# Reading a minibinder's interface with RusA, swap by swap

The target is a RusA family crossover junction endodeoxyribonuclease from Clostridia, a type of enzyme that cuts four-way DNA junctions. The site is mostly helical surface, with a few strand and loop residues alongside.

Target sequence: MKKAKFTVYGEPKGKGRPRFNTKTGHAITPKDTVSYENLVKLEWQTTYGTENFPKEAMLDMRIKAYYRIPKSASKKKRAAMLAGEIRPTKKPDMDNVVKIIADSLNNLAYYDDTQIVDCQCRKFYSENPRVEVTIINLSEEE

Starting minibinder, 75 residues: SVRAEAKRLASEEMRRLFAAGSPDAEREIWNALRRFYREYRDKMSDEEVFSAFRELSPLYQDLVEAVRERARRAQ

Computed backbone of the complex, before any changes:
Amino acid sequence: MKKAKFTVYGEPKGKGRPRFNTKTGHAITPKDTVSYENLVKLEWQTTYGTENFPKEAMLDMRIKAYYRIPKSASKKKRAAMLAGEIRPTKKPDMDNVVKIIADSLNNLAYYDDTQIVDCQCRKFYSENPRVEVTIINLSEEE
Amino acid sequence: SVRAEAKRLASEEMRRLFAAGSPDAEREIWNALRRFYREYRDKMSDEEVFSAFRELSPLYQDLVEAVRERARRAQ
């Protein structure tokens, strides 16, 4: 497999720092984060089934994160957002978006996200909030 | 509604698979959630499917944790 592309619908989510229960020492992951991770896995499996990138493949991961345009935005501001002139400077942070996508695909799309040698993440506004993911196998010839 | 029926059927199947007590219960419950998504993804709007999934995914997590706890107690 040379290239894979899929979309995770809904507002972008990020994987924040784990919280610890100070009495038990166990990590606590927010429920909506876990649900988003499961959605990422479902979108991959629905599109590609059991296909994956080979162990040792060098991968380029490209992410476009589309944030919801606020309902309160003026017509002028909304048009600028759709044109890409105004881009999101709000949470979730770019690194946390990359982390939740990459972690969710471990042992599914690829063996381990250490295989990702190139990464790009771009944040945009959209009327249709989503995360578009492209993974390119740099080790495979066309 | 199609959404409510799909959510009900998926919930019932996941709970049934948990109750069956198979050593493969975690995988089987995941496959039940996956079958729901695959079967209904094109029969409902994106919002309807996502709305049902927001309720099914926490159920899946609760059942998987219960499977793991059951396995730990059996060791």

The site's helical part runs from target K31 to T47, with the hydrophobic L39 and L42 set among polar neighbors. The binder faces it with helices 2 and 3. Each mutant is compared with the current lead, the best design up to that point. All structures and binding effects here are model predictions, so experiments could show something different.

## 1. S57Y

The prediction for S57Y is that binding goes down. In the current lead, this helix 3 serine rests against target S35 and hydrogen bonds to target N38. Tyrosine may be too large for the spot, though the mutant cannot be placed reliably on the target. The serine stays.

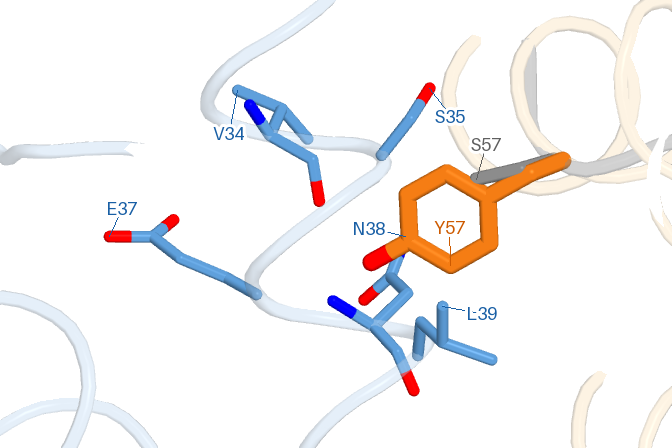
S57Y laid onto the earlier pose, with the old side chain gray, the new one orange and target residues, including S35 and N38, blue. Throughout, dashed lines are the polar contacts of just the one model drawn; only those that persist from model to model count as bonds in the text.

## 2. R38K

The R38K variant is predicted to bind about equally well. Neither arginine nor lysine keeps a steady hold on the target from this helix 2 position, so there seems little to gain or lose. The swap is not kept.

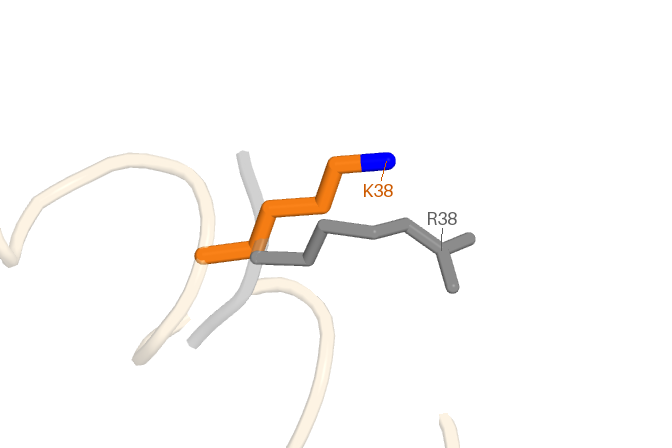
R38K, with no target residue near enough to draw.

## 3. E47R

The binder bearing E47R is expected to stick about as well as the current lead. The helix 3 glutamate has no lasting contact, while arginine brings a positive charge near target R68. Any repulsion appears to cost little, and the lead is unchanged.

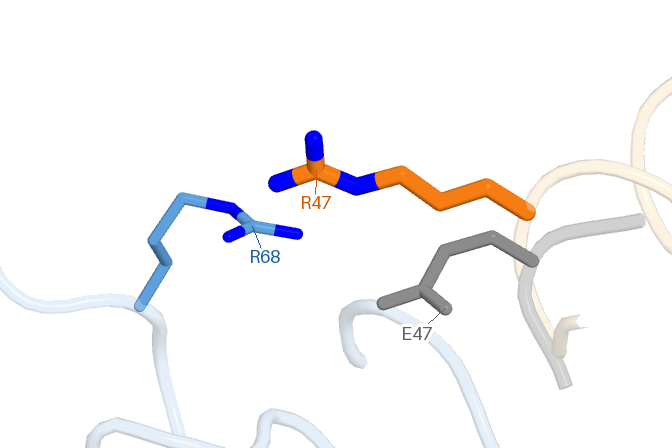
E47R beside target R68.

## 4. R41K

For R41K, the computed call is weaker binding. The helix 2 arginine only grazes target Y9, and the lysine mutant has no dependable bound structure. So faint a contact does not explain the loss. Arginine stays.

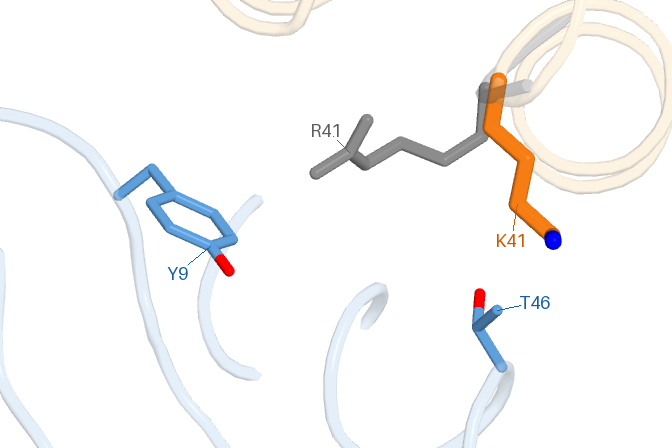
R41K laid onto the earlier pose, with target Y9 and T46.

## 5. R41N

Modelled binding after R41N is weaker. Asparagine shortens and neutralizes the side chain that brushes target Y9, and the mutant's placement is again uncertain. Charge alone is an unlikely explanation, since lysine keeps it and also loses. The starting design remains the lead.

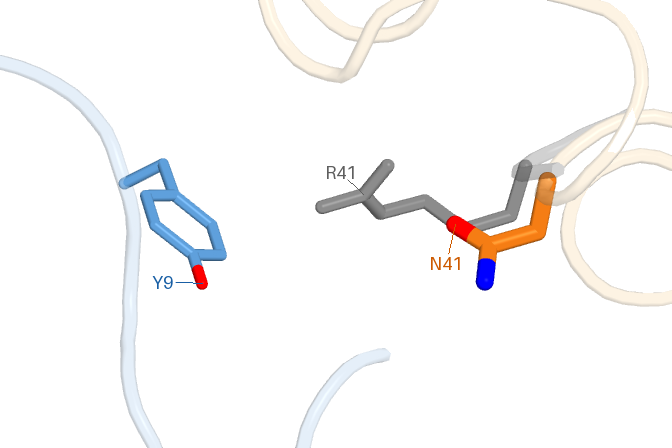
R41N laid onto the earlier pose, with target Y9.

## 6. S57L

The call for S57L is a predicted drop in binding. Leucine cannot make serine's side-chain hydrogen bond to target N38, and it needs more room beside target S35. Crowding would fit both this result and tyrosine's, although neither mutant has a trustworthy pose. The swap is dropped.

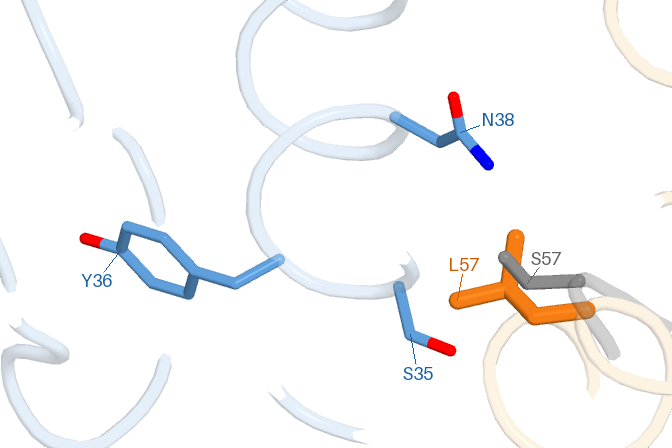
S57L laid onto the earlier pose, with target S35, Y36 and N38.

## 7. R34L

The R34L variant is predicted to bind far better. The helix 2 arginine lies against target L42, while leucine touches both L42 and Q45. A compact hydrophobic side chain probably covers the target's leucine well without bringing a charge along.

Elsewhere, binder R38 gains contact with target T46, binder R41 forms a salt bridge with target E43, and binder Q61 hydrogen bonds to target S35. The bond from binder S57 to target N38 is lost. This mutant becomes the current lead.

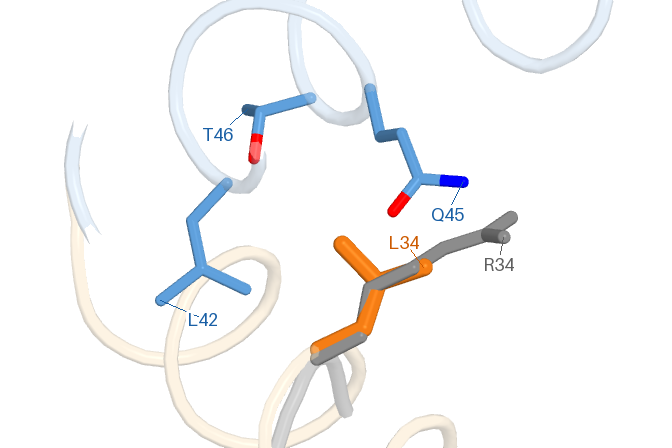
R34L with target L42, Q45 and T46.

## 8. R54T

With R54T, the binder is expected to hold on about as well as the current lead. Neither side chain engages the target consistently from this helix 3 position, which may be why length and charge matter little. Arginine is retained.

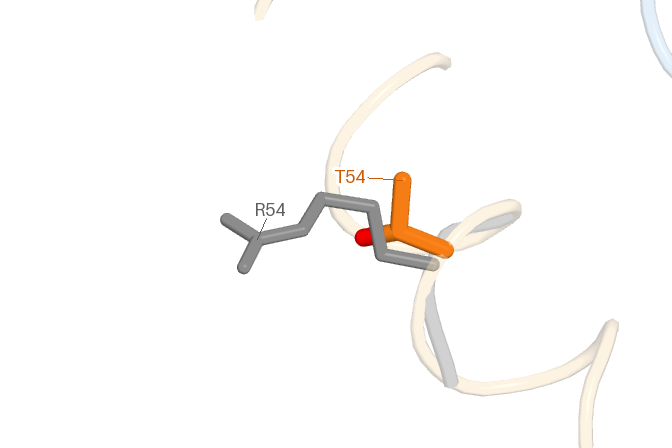
R54T, with no target residue within drawing range.

## 9. P58K

For P58K, the computed verdict is improved binding. In the current lead, this helix 3 proline just brushes target S35. Lysine makes a salt bridge with target D32, and removing a proline may also steady the helix.

Binder Y37 and R41 pick up contacts with target T46, and binder R54 gains a backbone hydrogen bond to target S35. Binder Y37, R41 and F53 lose touch with target L39, Y9 and S35, respectively. P58K joins R34L in the lead.

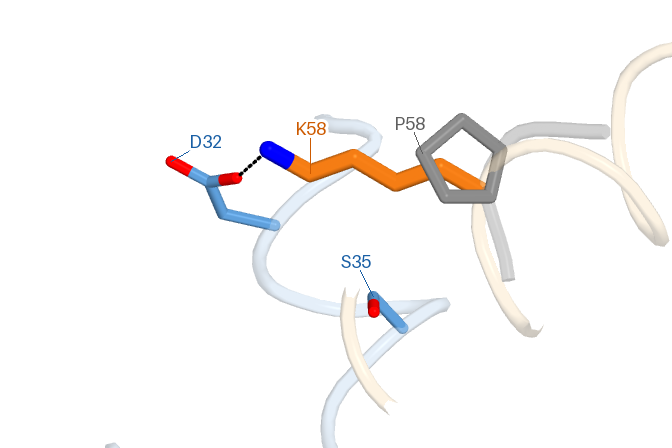
P58K with target D32 and S35.

## 10. R38K

Predicted binding after R38K is about the same. Binder R38 now leans on target T46 and hydrogen bonds to the backbone of target Q45. Lysine keeps only the T46 contact, suggesting that the bond adds little. The lead keeps arginine.

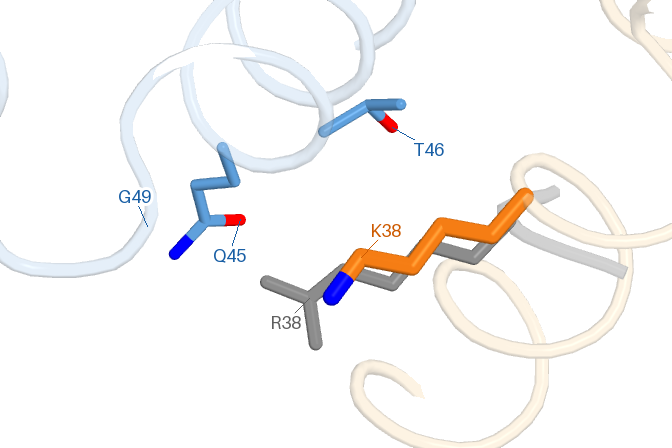
R38K with target Q45, T46 and G49.

## 11. E47R

The prediction for E47R is essentially flat binding. Glutamate and arginine both sit against target Y9, a contact that apparently tolerates either charge. Binder R41 loses touch with target T46 at no clear cost. The swap is not carried forward.

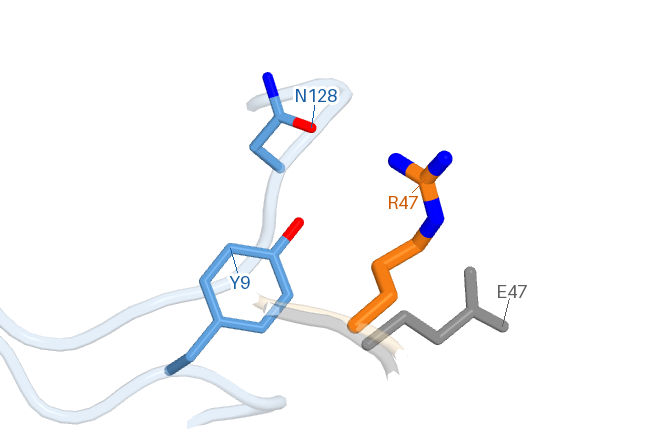
E47R with target Y9 and N128.

## 12. F18A

The F18A variant binds about equally well in the model. This position is on helix 1, and neither the large ring nor alanine's methyl group makes a stable target contact, which likely explains the indifference. Phenylalanine stays.

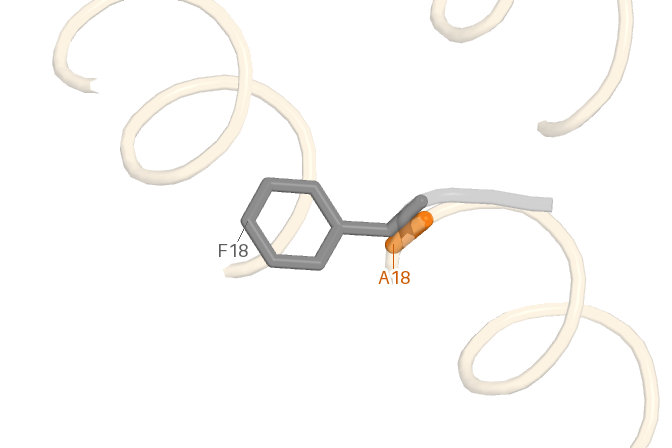
F18A, with no target residue close enough to show.

## 13. F50Y

The binder bearing F50Y is predicted to roughly match the current lead. Both rings reach from helix 3 to target Y9, G10 and L39, so the added hydroxyl seems tolerated without being useful. Binder R41 again loses its contact with target T46. The lead is unchanged.

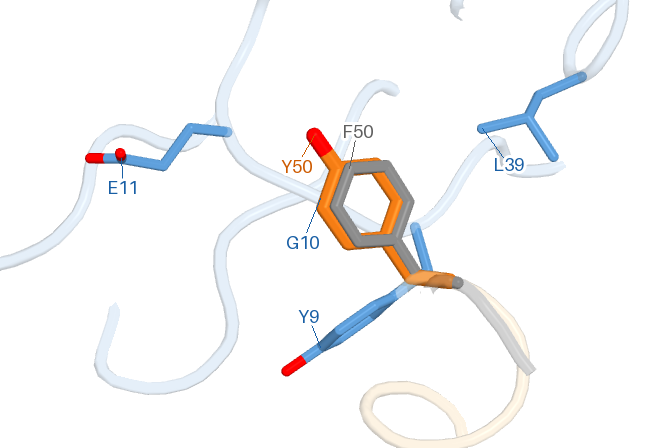
F50Y with target Y9, G10, E11 and L39.

## 14. R41K

For R41K, computed binding is about unchanged. Lysine preserves both the salt bridge to target E43 and the contact with target T46. The same swap loses in the starting design, which lacks that bridge, so its effect appears to depend on the surrounding interface. Arginine remains.

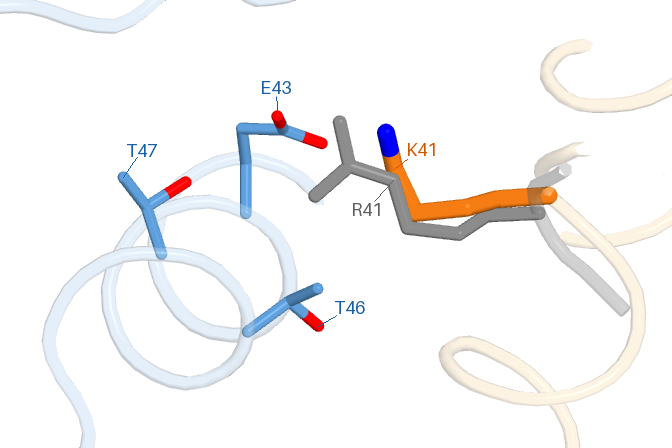
R41K with target E43, T46 and T47.

## 15. Y60N

Binding after Y60N is predicted to be weaker. Both residues only skim target N38 from helix 3, so direct contacts do not explain the drop. Binder W30 loses its packing against target Q45, and binder R41 against target T46. Perhaps the ring helps support the binding face. Tyrosine is kept.

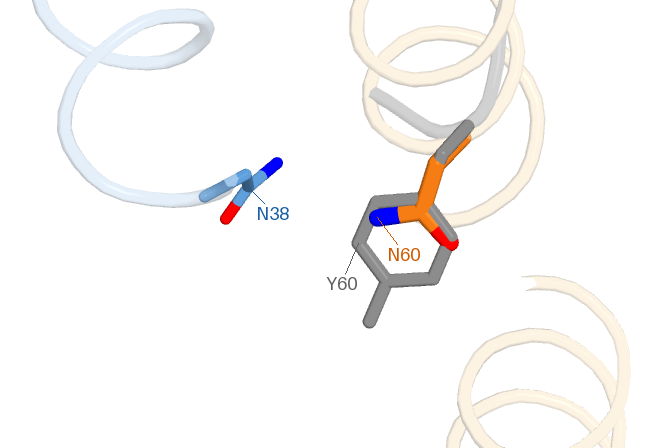
Y60N beside target N38.

## 16. Q61R

The call for Q61R is a large fall in predicted binding. The helix 3 glutamine nestles against target V34, which arginine hardly touches. The longer, charged side chain may fit poorly and shift the binder.

Consistent with a shift, binder Y37 and R38 lose target T46, and R38 also loses its bond to the backbone of target Q45. New contacts from binder Y37 to target L39, and from binder F53 to target L39 and L42, evidently do not compensate. Glutamine stays.

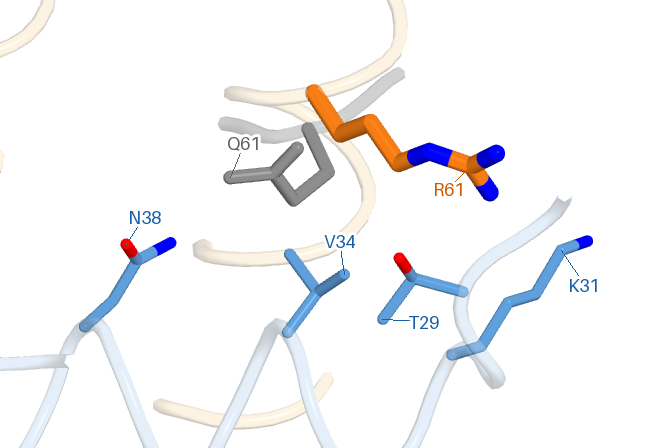
Q61R with target T29, K31, V34 and N38.

## 17. D46G

The D46G variant is predicted to bind better. The aspartate, early in helix 3, lies against target Y9, whereas glycine only grazes it. Binder R41 now presses against target Y9 and E43, and binder E47 forms a salt bridge with target R68, while binder S57 loses a hydrogen bond to the backbone of target S35. Removing the side chain may let its neighbors settle into better positions. D46G is added to the lead.

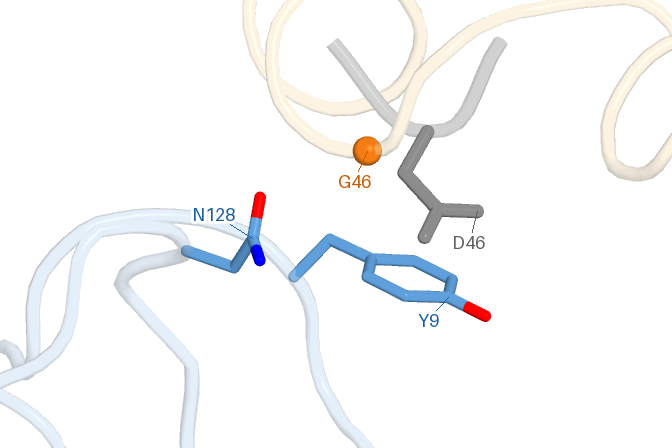
D46G with target Y9 and N128.

## 18. R38A

The binder bearing R38A is expected to stick about as well as the current lead. Alanine gives up the hydrogen bond to the backbone of target Q45 and most of the contact with target T46, and binder R41 loses target Y9. As with lysine, the result suggests that binder position 38 contributes little. The swap is left out.

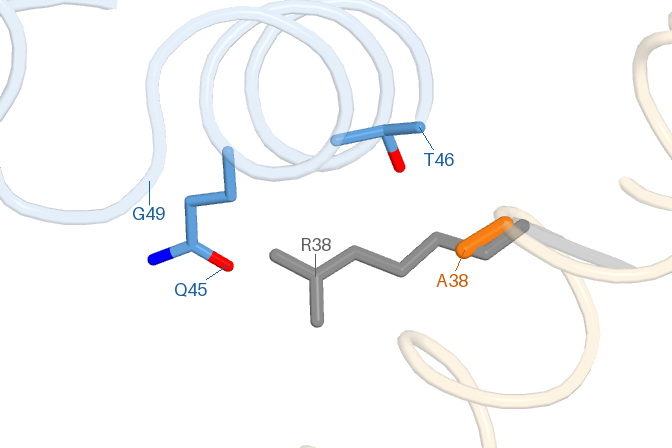
R38A with target Q45, T46 and G49.

## The resulting design

The best design carries R34L, D46G and P58K. It is predicted to bind far better than the start, with a confidently modelled interface.

Final sequence: SVRAEAKRLASEEMRRLFAAGSPDAEREIWNALLRFYREYRDKMSGEEVFSAFRELSKLYQDLVEAVRERARRAQ

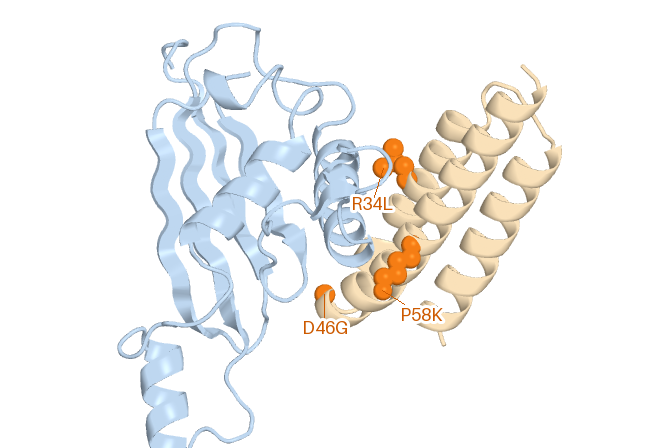
The whole final complex, with the target pale blue, the binder pale orange and side chains that differ from the start as orange spheres.

## What this target wants

Above all, the predictions favor hydrophobic cover for target L42. Leucine at binder position 34 gives the largest gain, working beside W30, L33 and Y37. Binder W30 and Y37 also hydrogen bond to target Q45 and E43, respectively, though no swap tests them. At binder position 50, either phenylalanine or tyrosine suits the patch at target Y9, G10 and L39.

Around that center, the models favor lysine at binder position 58 facing target D32, and accept arginine or lysine at 41 once it pairs with target E43. They prefer glycine to aspartate at binder position 46. The swaps tried at binder positions 18, 38, 47 and 54 make little difference.

The predictions also favor keeping binder S57, Y60 and Q61, near target V34, S35 and N38. They argue against a bulky side chain at binder position 57, asparagine at 60, lysine or asparagine at 41 in the starting design, and especially arginine at 61.